Designing a nanobody against thioredoxin

The surface around thioredoxin's redox-active cysteines poses a mixed chemical problem: exposed aromatic and sulfur-containing side chains lie among charged residues and backbone groups. A binder has to cover the greasy parts without leaving the polar ones cut off from water and unpaired.

The amniote thioredoxin target was: MVKQIENKENFDSELKEAGEKLVVVNSSATWCKPCKMIKPFFHSFCEEYSGMIFIEVDVDDCQDVATTQDEMKYMPTFQFYKNGQKMSEVSGTNKEKLKSMNSSNCGSC

The starting nanobody was: QVQLQESGGGLVQAGGSLRLSCAASGSIEGIHYLTWYRQAPGKQREWVATMDSDGDLDYASSVEGRFTLSRDNAKNTVYLQMNSLKPEDTAVYYCNLRLGSGQYWGQGTQVTVSS

Backbone model:
Amino acid sequence: MVKQIENKENFDSELKEAGEKLVVVNSSATWCKPCKMIKPFFHSFCEEYSGMIFIEVDVDDCQDVATTQDEMKYMPTFQFYKNGQKMSEVSGTNKEKLKSMNSSNCGSC
Amino acid sequence: QVQLQESGGGLVQAGGSLRLSCAASGSIEGIHYLTWYRQAPGKQREWVATMDSDGDLDYASSVEGRFTLSRDNAKNTVYLQMNSLKPEDTAVYYCNLRLGSGQYWGQGTQVTVSS
Repeated sequence: MVKQIENKENFDSELKEAGEKLVVVNSSATWCKPCKMIKPFFHSFCEEYSGMIFIEVDVDDCQDVATTQDEMKYMPTFQFYKNGQKMSEVSGTNKEKLKSMNSSNCGSC
Repeated sequence: QVQLQESGGGLVQAGGSLRLSCAASGSIEGIHYLTWYRQAPGKQREWVATMDSDGDLDYASSVEGRFTLSRDNAKNTVYLQMNSLKPEDTAVYYCNLRLGSGQYWGQGTQVTVSS
């Protein structure tokens, strides 16, 4: 299941509870057409990558989450975390690139 | 790089109108998103309206039908026409511009609607 993040406490808790699992964060907004279009594809990852955690953050609802504020000039933006540390990010709607980053950042998933 | 300056705020009675302007120091052609936000005292910043690169408009339900977003590329300016203003519309209004060179914020303009 893709988890919806409501605040920074939720975000930090999910990163901590994930342990060594790769966490993929989708940062979006309700007014972002590309975000809406890629959402079903992102949600499909839960079945394909059962060893990974997928979360969604709305940049307008979660203003205290670092992933929603800074330097984010494109949307959607996908950020990859492992052991509480950001590993990489990709922006936009390239499905093939996003899928390849799941694999490369996860390693042995 | 791009600097934004809001103007047009002020004090107005309920039912009145204001037009906010957001003047950019550089070209606003090729933008990804033009967005207005507002923040009332003690509240989180609230999304108000967005224009995307195709010119499609989206509005928060609380303002739809009353506010109109537009732009003038020749003047590098974005406008928010606010009609039928309510006391609930009282806030500092911010413009936000997302384009290939970065994300940019204005400093805000105060709108106060008295009952």

Every gain, loss and tie described here, like every structure, was computed rather than measured. Numbering runs sequentially along each chain, not by an antibody scheme, and residues belong to the nanobody unless assigned to the target. Each design was built on and compared with the current lead, initially the starting sequence.

1. The first design combined p.Arg98Ala and p.Gly102Ser in CDR3, the third binding loop. Arg98 had rested against target Trp31, Lys73 and Met75 and hydrogen-bonded to the target's Met72 backbone, while Gly102 had grazed target Lys73. The modelled interface deteriorated sharply. No reliable binding arrangement emerged, plausibly because alanine could not replace arginine's reach, although serine may have contributed.

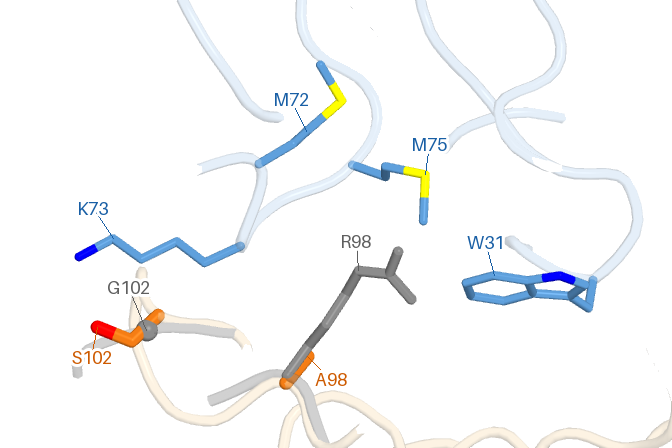
Substitutions p.Arg98Ala and p.Gly102Ser overlaid on the earlier pose, with old side chains gray, new ones orange, and target Trp31, Met72, Lys73 and Met75 blue. The close-ups each come from a single predicted structure, whose polar contacts are dashed; the text counts only contacts that most of the models share.

2. In CDR1, p.His32Met and p.Tyr33Phe replaced residues lying against target Tyr74 and Trp31, respectively. The pair was predicted to be helpful and became the current lead. Both contacts survived, and Phe33 also reached target Cys32. Shedding the hydroxyl may have suited this nonpolar patch, but neither substitution was tested alone.

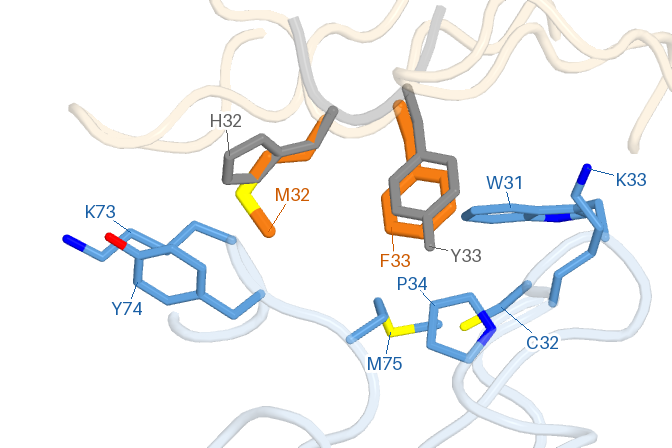
Substitutions p.Tyr33Phe and p.His32Met near target Trp31, Cys32 and Tyr74.

3. Next, p.Asp58Tyr changed a CDR2 neighbour of target Trp31, and p.Leu99Gln changed a CDR3 residue that brushed target Lys73. This design was inferior by the score. Both new side chains kept the same partners, so the contacts did not explain the decline.

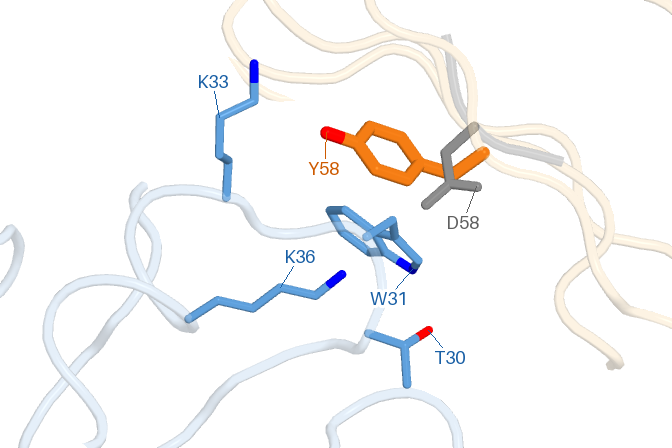
Substitution p.Asp58Tyr beside target Trp31 and Lys33.

4. Asp58, against target Trp31, changed again in p.Asp58His, while p.Gln103Ser shortened a CDR3 residue hydrogen-bonded to the target backbone at Gln69 and Met72. Together they were expected to hurt badly. The nanobody could not be placed with confidence. Serine may have been too short to maintain those bonds, though histidine's share was unknown.

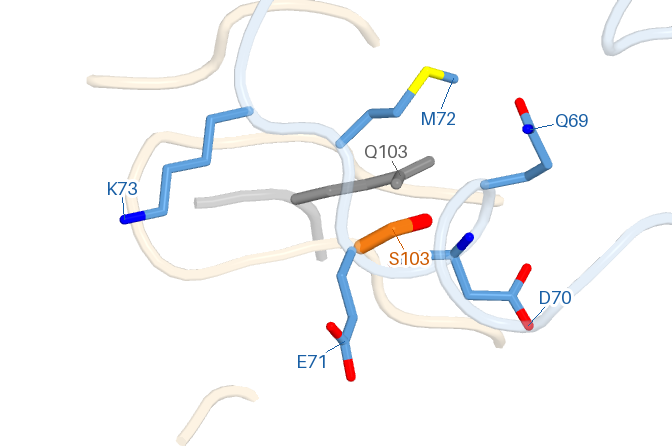
Substitution p.Gln103Ser alongside target Gln69 through Lys73.

5. This design joined p.Ile31Glu, at a CDR1 position without a stable partner, to p.Thr50Val and p.Asp58Tyr, at CDR2 positions touching target Trp31. The trio was predicted to be very damaging and gave no trustworthy complex. Another setback involving Asp58 cast suspicion on replacing it, without isolating the cause.

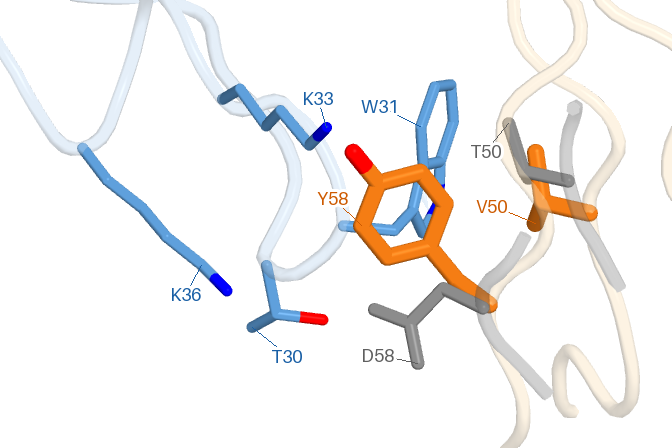
Substitutions p.Asp58Tyr and p.Thr50Val around target Trp31.

6. The reversion p.Phe33Tyr came with p.Gln103Glu. Phe33 had contacted target Trp31 and Cys32, and Gln103 had bonded to the backbone of target Gln69 and Met72. The modelled interface deteriorated. Tyr33 retained only target Trp31, and Glu103 merely skimmed target Glu71 and Met72. Charged glutamate cannot donate hydrogen bonds as glutamine does, which probably explained their disappearance.

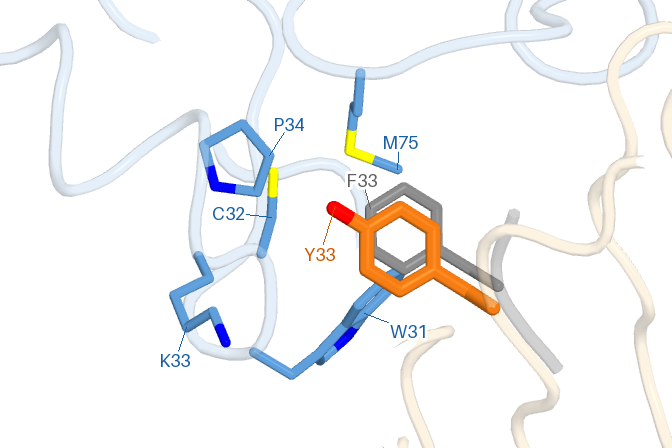
Substitution p.Phe33Tyr near target Trp31, Cys32 and Pro34.

7. Three aromatics arrived through p.Met32Trp, p.Asp56Tyr and p.Gly100Trp. Met32 had touched target Tyr74, Asp56 in CDR2 had formed a salt bridge with target Lys33, and Gly100 had grazed target Lys73 and Tyr74. The set was predicted to be tolerated, with about the same standing, and was not kept. Trp32 had no lasting contact, but Trp100 and Ile31 met target Tyr74, and Phe33 reached target Pro34. Tyr56 leaned on target Lys33, which lost its bridges to both Asp56 and Asp52. Added packing may have offset lost charge pairing.

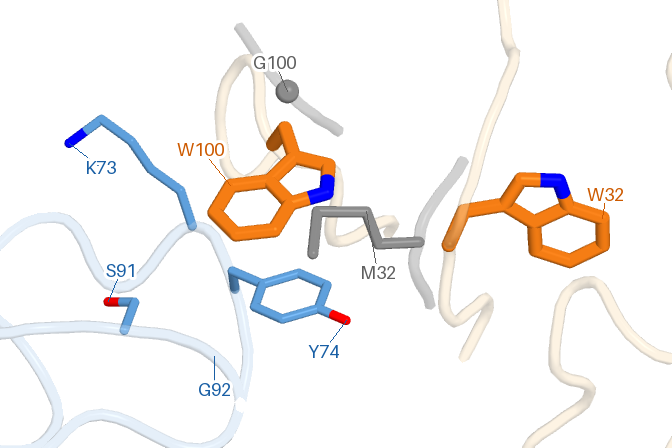
Substitutions p.Gly100Trp and p.Met32Trp around target Lys73 and Tyr74.

8. Two CDR2 acids were replaced by p.Asp52Arg and p.Asp58Trp. The first had paired with target Lys33, and the second had adjoined target Trp31. The result was far inferior by the score, with no dependable placement. Arginine beside lysine could have caused repulsion, and tryptophan could have crowded the site.

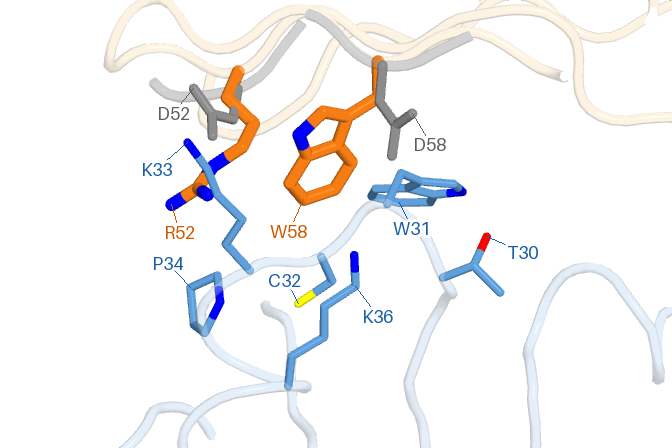
Substitutions p.Asp58Trp and p.Asp52Arg overlaid on the earlier pose near target Trp31 and Lys33.

9. Here p.Phe33Met removed the ring touching target Trp31 and Cys32, while p.Gly100Trp enlarged a residue at the fringe of target Lys73 and Tyr74. The combination was predicted to be severely harmful. Its binding geometry remained unresolved. Since Trp100 had been tolerated in different company, losing the Phe33 ring seemed the likelier cause.

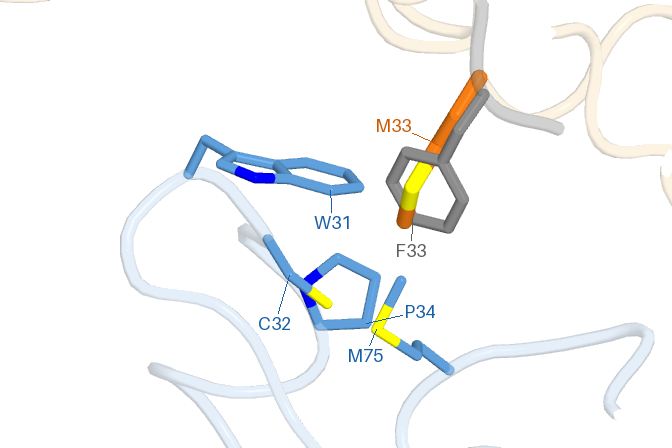
Substitution p.Phe33Met among target Trp31, Cys32, Pro34 and Met75.

10. CDR3 received two acids, p.Leu99Asp and p.Gln103Asp. Leu99 had scarcely reached target Lys73, whereas Gln103 had bonded to the target backbone at Gln69 and Met72. These were expected to hurt greatly, and no convincing complex formed. Losing a hydrogen-bond donor while adding negative charge near target Asp70 and Glu71 offered one explanation.

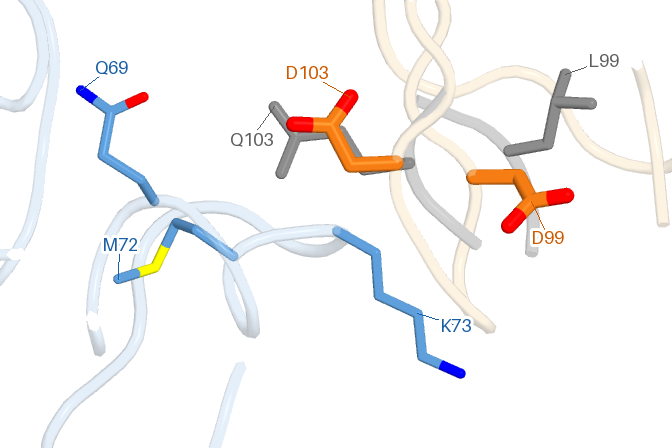
Substitutions p.Gln103Asp and p.Leu99Asp overlaid on the earlier pose beside target Gln69, Met72 and Lys73.

11. Both p.Ile31Glu and p.Thr50Val returned, now with p.Gly100Tyr. Ile31 had lacked a steady partner, Thr50 had touched target Trp31, and Gly100 had brushed target Lys73 and Tyr74. The modelled interface improved, making this the current lead. Val50 stayed against target Trp31, and Tyr100 spread across target Tyr74, Ser91 and Gly92. Target Tyr74 also gained packing from Glu31 and Phe33 and a backbone-to-backbone hydrogen bond with Leu99, although it lost Met32. Phe33 reached target Pro34, while Asp52 lost its bridge to target Lys33. Enclosing the target's tyrosine probably outweighed the losses, with credit belonging to the trio as a whole.

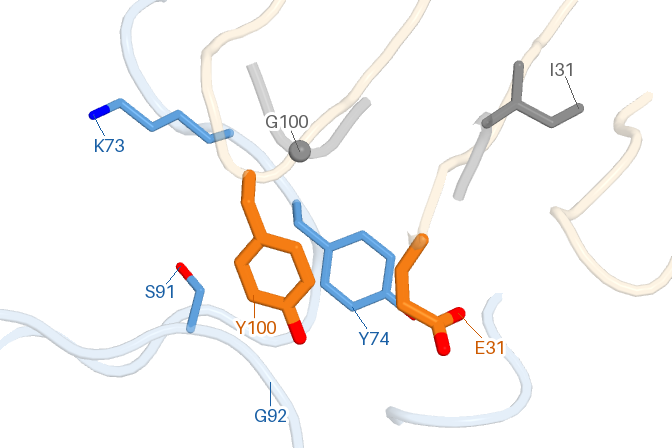
Substitutions p.Gly100Tyr and p.Ile31Glu near target Tyr74, Ser91 and Gly92, with the old binder overlaid on the new pose.

12. With p.Arg98Trp and p.Leu99Val, the changes fell on a side chain lying along target Lys73 and Met75 and a residue backbone-bonded to target Tyr74. They were predicted to be damaging. Trp98 contacted target Trp31, Met72, Tyr74 and Met75, and Thr35 met target Trp31. However, Val99 lost the backbone bond, and Tyr100 left target Ser91 and Gly92. The extra packing may have come at the cost of the loop's fit.

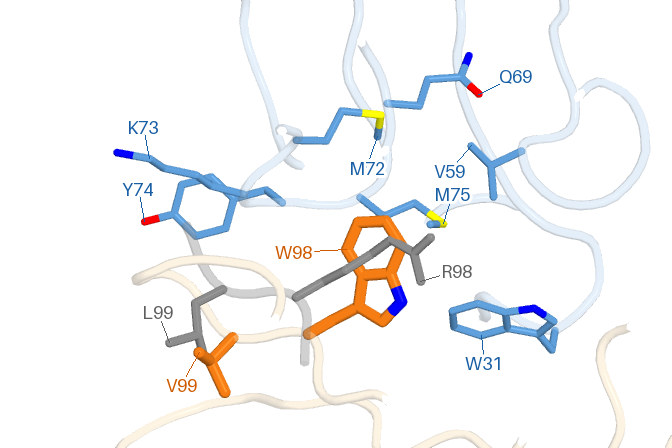
Substitutions p.Arg98Trp and p.Leu99Val near target Trp31 and Met72 through Met75.

13. Thr35 in CDR1 and Asp58, both only lightly touching target Trp31, underwent p.Thr35Tyr and p.Asp58Ile. The modelled interface deteriorated severely, leaving no credible placement. Tyrosine may have been too bulky, or the aspartate may have mattered in ways its faint contact did not reveal.

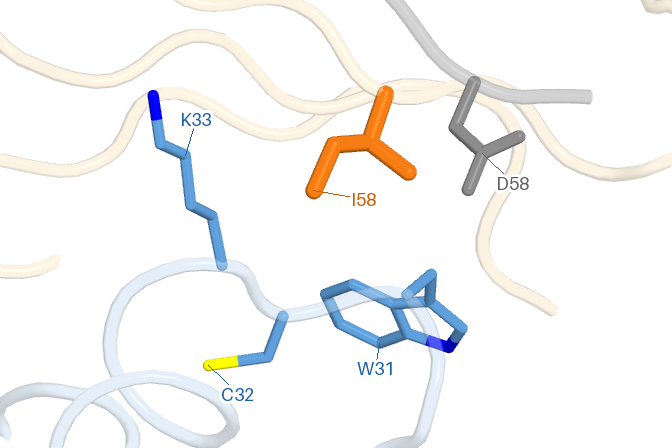
Substitution p.Asp58Ile beside target Trp31, Cys32 and Lys33.

14. The next pair was p.Leu99Gln and p.Gln103Ala, at positions hydrogen-bonded to the target backbone at Tyr74 and Met72, respectively. It was predicted to be advantageous and became the current lead. Gln99 preserved the backbone bond, while Ala103 traded its predecessor's bond for packing against target Glu71. Arg98 bonded to the target's Met72 backbone, and two framework residues engaged target Asp70: Arg45 through a salt bridge and Trp105 through a hydrogen bond to its backbone. A small nonpolar residue at 103 may have let these neighbours settle closer, though its effect was not isolated.

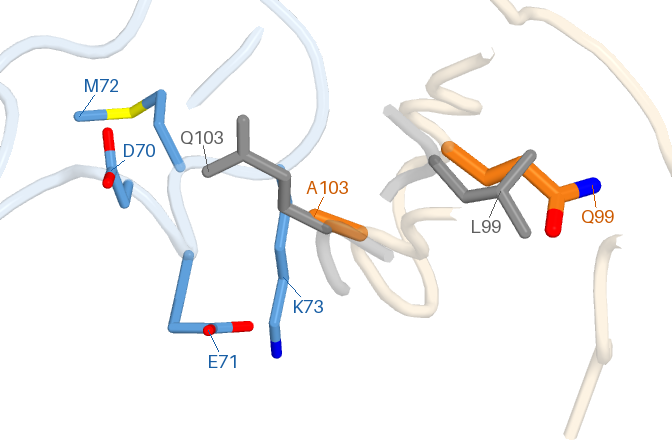
Substitutions p.Gln103Ala and p.Leu99Gln alongside target Asp70 through Lys73.

15. This design combined p.Phe33Trp, p.Arg98Lys and p.Tyr100His. Phe33 had touched target Trp31, Cys32, Pro34 and Tyr74; Arg98 had engaged target Met72, Lys73 and Met75; and Tyr100 had covered target Tyr74, Ser91 and Gly92. By the score, it was greatly inferior. Trp33 added target Met75 and Asp52 regained its salt bridge, but Lys98 kept only target Met75, and His100 only target Tyr74. The contacts of Gln99, Ala103 and Trp105 also vanished, suggesting that chemically similar replacements had failed to hold CDR3 in place.

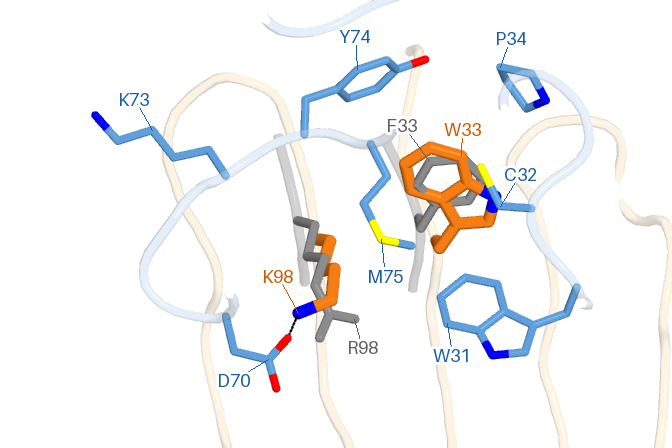
Substitutions p.Phe33Trp and p.Arg98Lys near target Trp31, Tyr74 and Met75.

16. Each loop changed through p.Phe33Met, p.Asp56Asn and p.Ala103Ile. Phe33 had sat among target Trp31, Cys32, Pro34 and Tyr74, Asp56 had paired with target Lys33, and Ala103 had abutted target Glu71. The set was expected to hurt substantially and yielded no reliable orientation. The lost ring, lost charge and added bulk were all plausible causes.

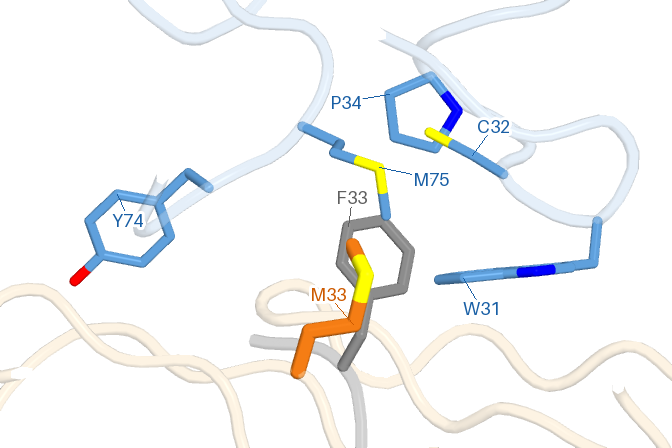
Substitution p.Phe33Met near target Trp31, Pro34 and Tyr74.

17. Another design coupled p.Phe33Met with p.Tyr100Ser and p.Ser101Asp. Phe33 had spanned target Trp31, Cys32, Pro34 and Tyr74, Tyr100 had covered target Tyr74, Ser91 and Gly92, and Ser101 had grazed target Lys73. The modelled interface deteriorated markedly. Met33 held only target Cys32 and Pro34, while Ser100 and Asp101 found no stable partners. Framework Tyr37 lost target Asp60, and Arg98 lost its hydrogen bond. Removing both rings probably loosened the wider interface.

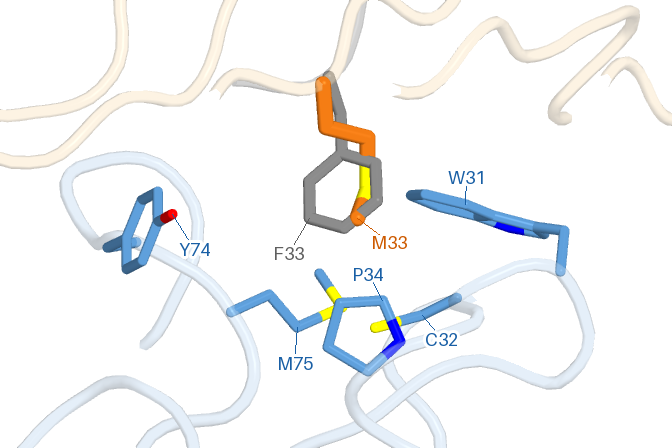
Substitution p.Phe33Met with target Trp31, Cys32, Pro34 and Tyr74.

18. Substitution p.Phe33Arg replaced the ring amid target Trp31, Cys32, Pro34 and Tyr74, and p.Ser101Ala altered a marginal contact with target Lys73. The pair was predicted to be highly harmful. No confident model resulted, most plausibly because arginine brought charge into a largely nonpolar patch.

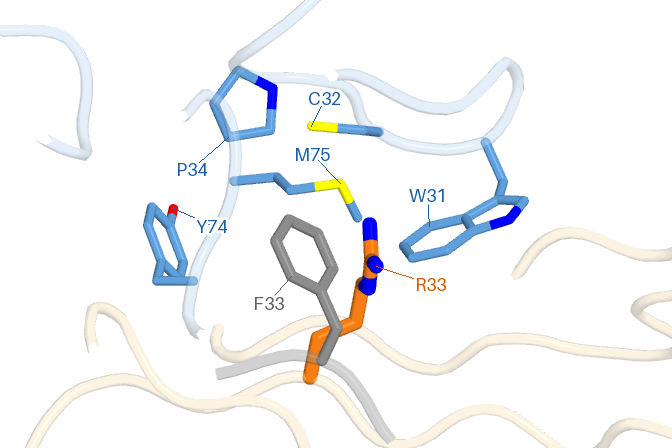
Substitution p.Phe33Arg overlaid on the earlier pose among target Trp31, Cys32, Pro34 and Tyr74.

Design 14 finished best, far superior to the start by the score, although its predicted interface was only moderately confident. It carried p.Ile31Glu, p.His32Met, p.Tyr33Phe, p.Thr50Val, p.Leu99Gln, p.Gly100Tyr and p.Gln103Ala.

Its sequence was: QVQLQESGGGLVQAGGSLRLSCAASGSIEGEMFLTWYRQAPGKQREWVAVMDSDGDLDYASSVEGRFTLSRDNAKNTVYLQMNSLKPEDTAVYYCNLRQYSGAYWGQGTQVTVSS

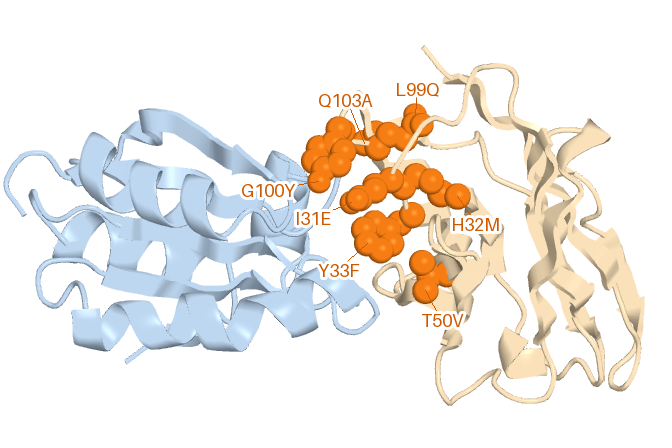
The final complex, with the target pale blue, the nanobody pale orange and side chains differing from the start as orange spheres.

The predictions favored covering the target's two exposed aromatics. Phenylalanine at 33 spanned target Trp31 and Tyr74, with Thr35, Trp47 and Val50 around the former and Glu31 and Tyr100 around the latter. They also favored engaging the target's backbone through arginine at 98, the main chain at 99 and Trp105, alongside a small alanine at 103. Polar partners completed the interface: Tyr37 with target Asp60, Gln44 and Arg45 with target Gln63, Arg45 with target Asp70, and Asp56 with target Lys33.

The predictions disfavored designs with a nonaromatic residue at 33, an acid at 103, or any tested replacement of Arg98 or Asp58. Because substitutions always came in groups, each of these preferences remained an inference.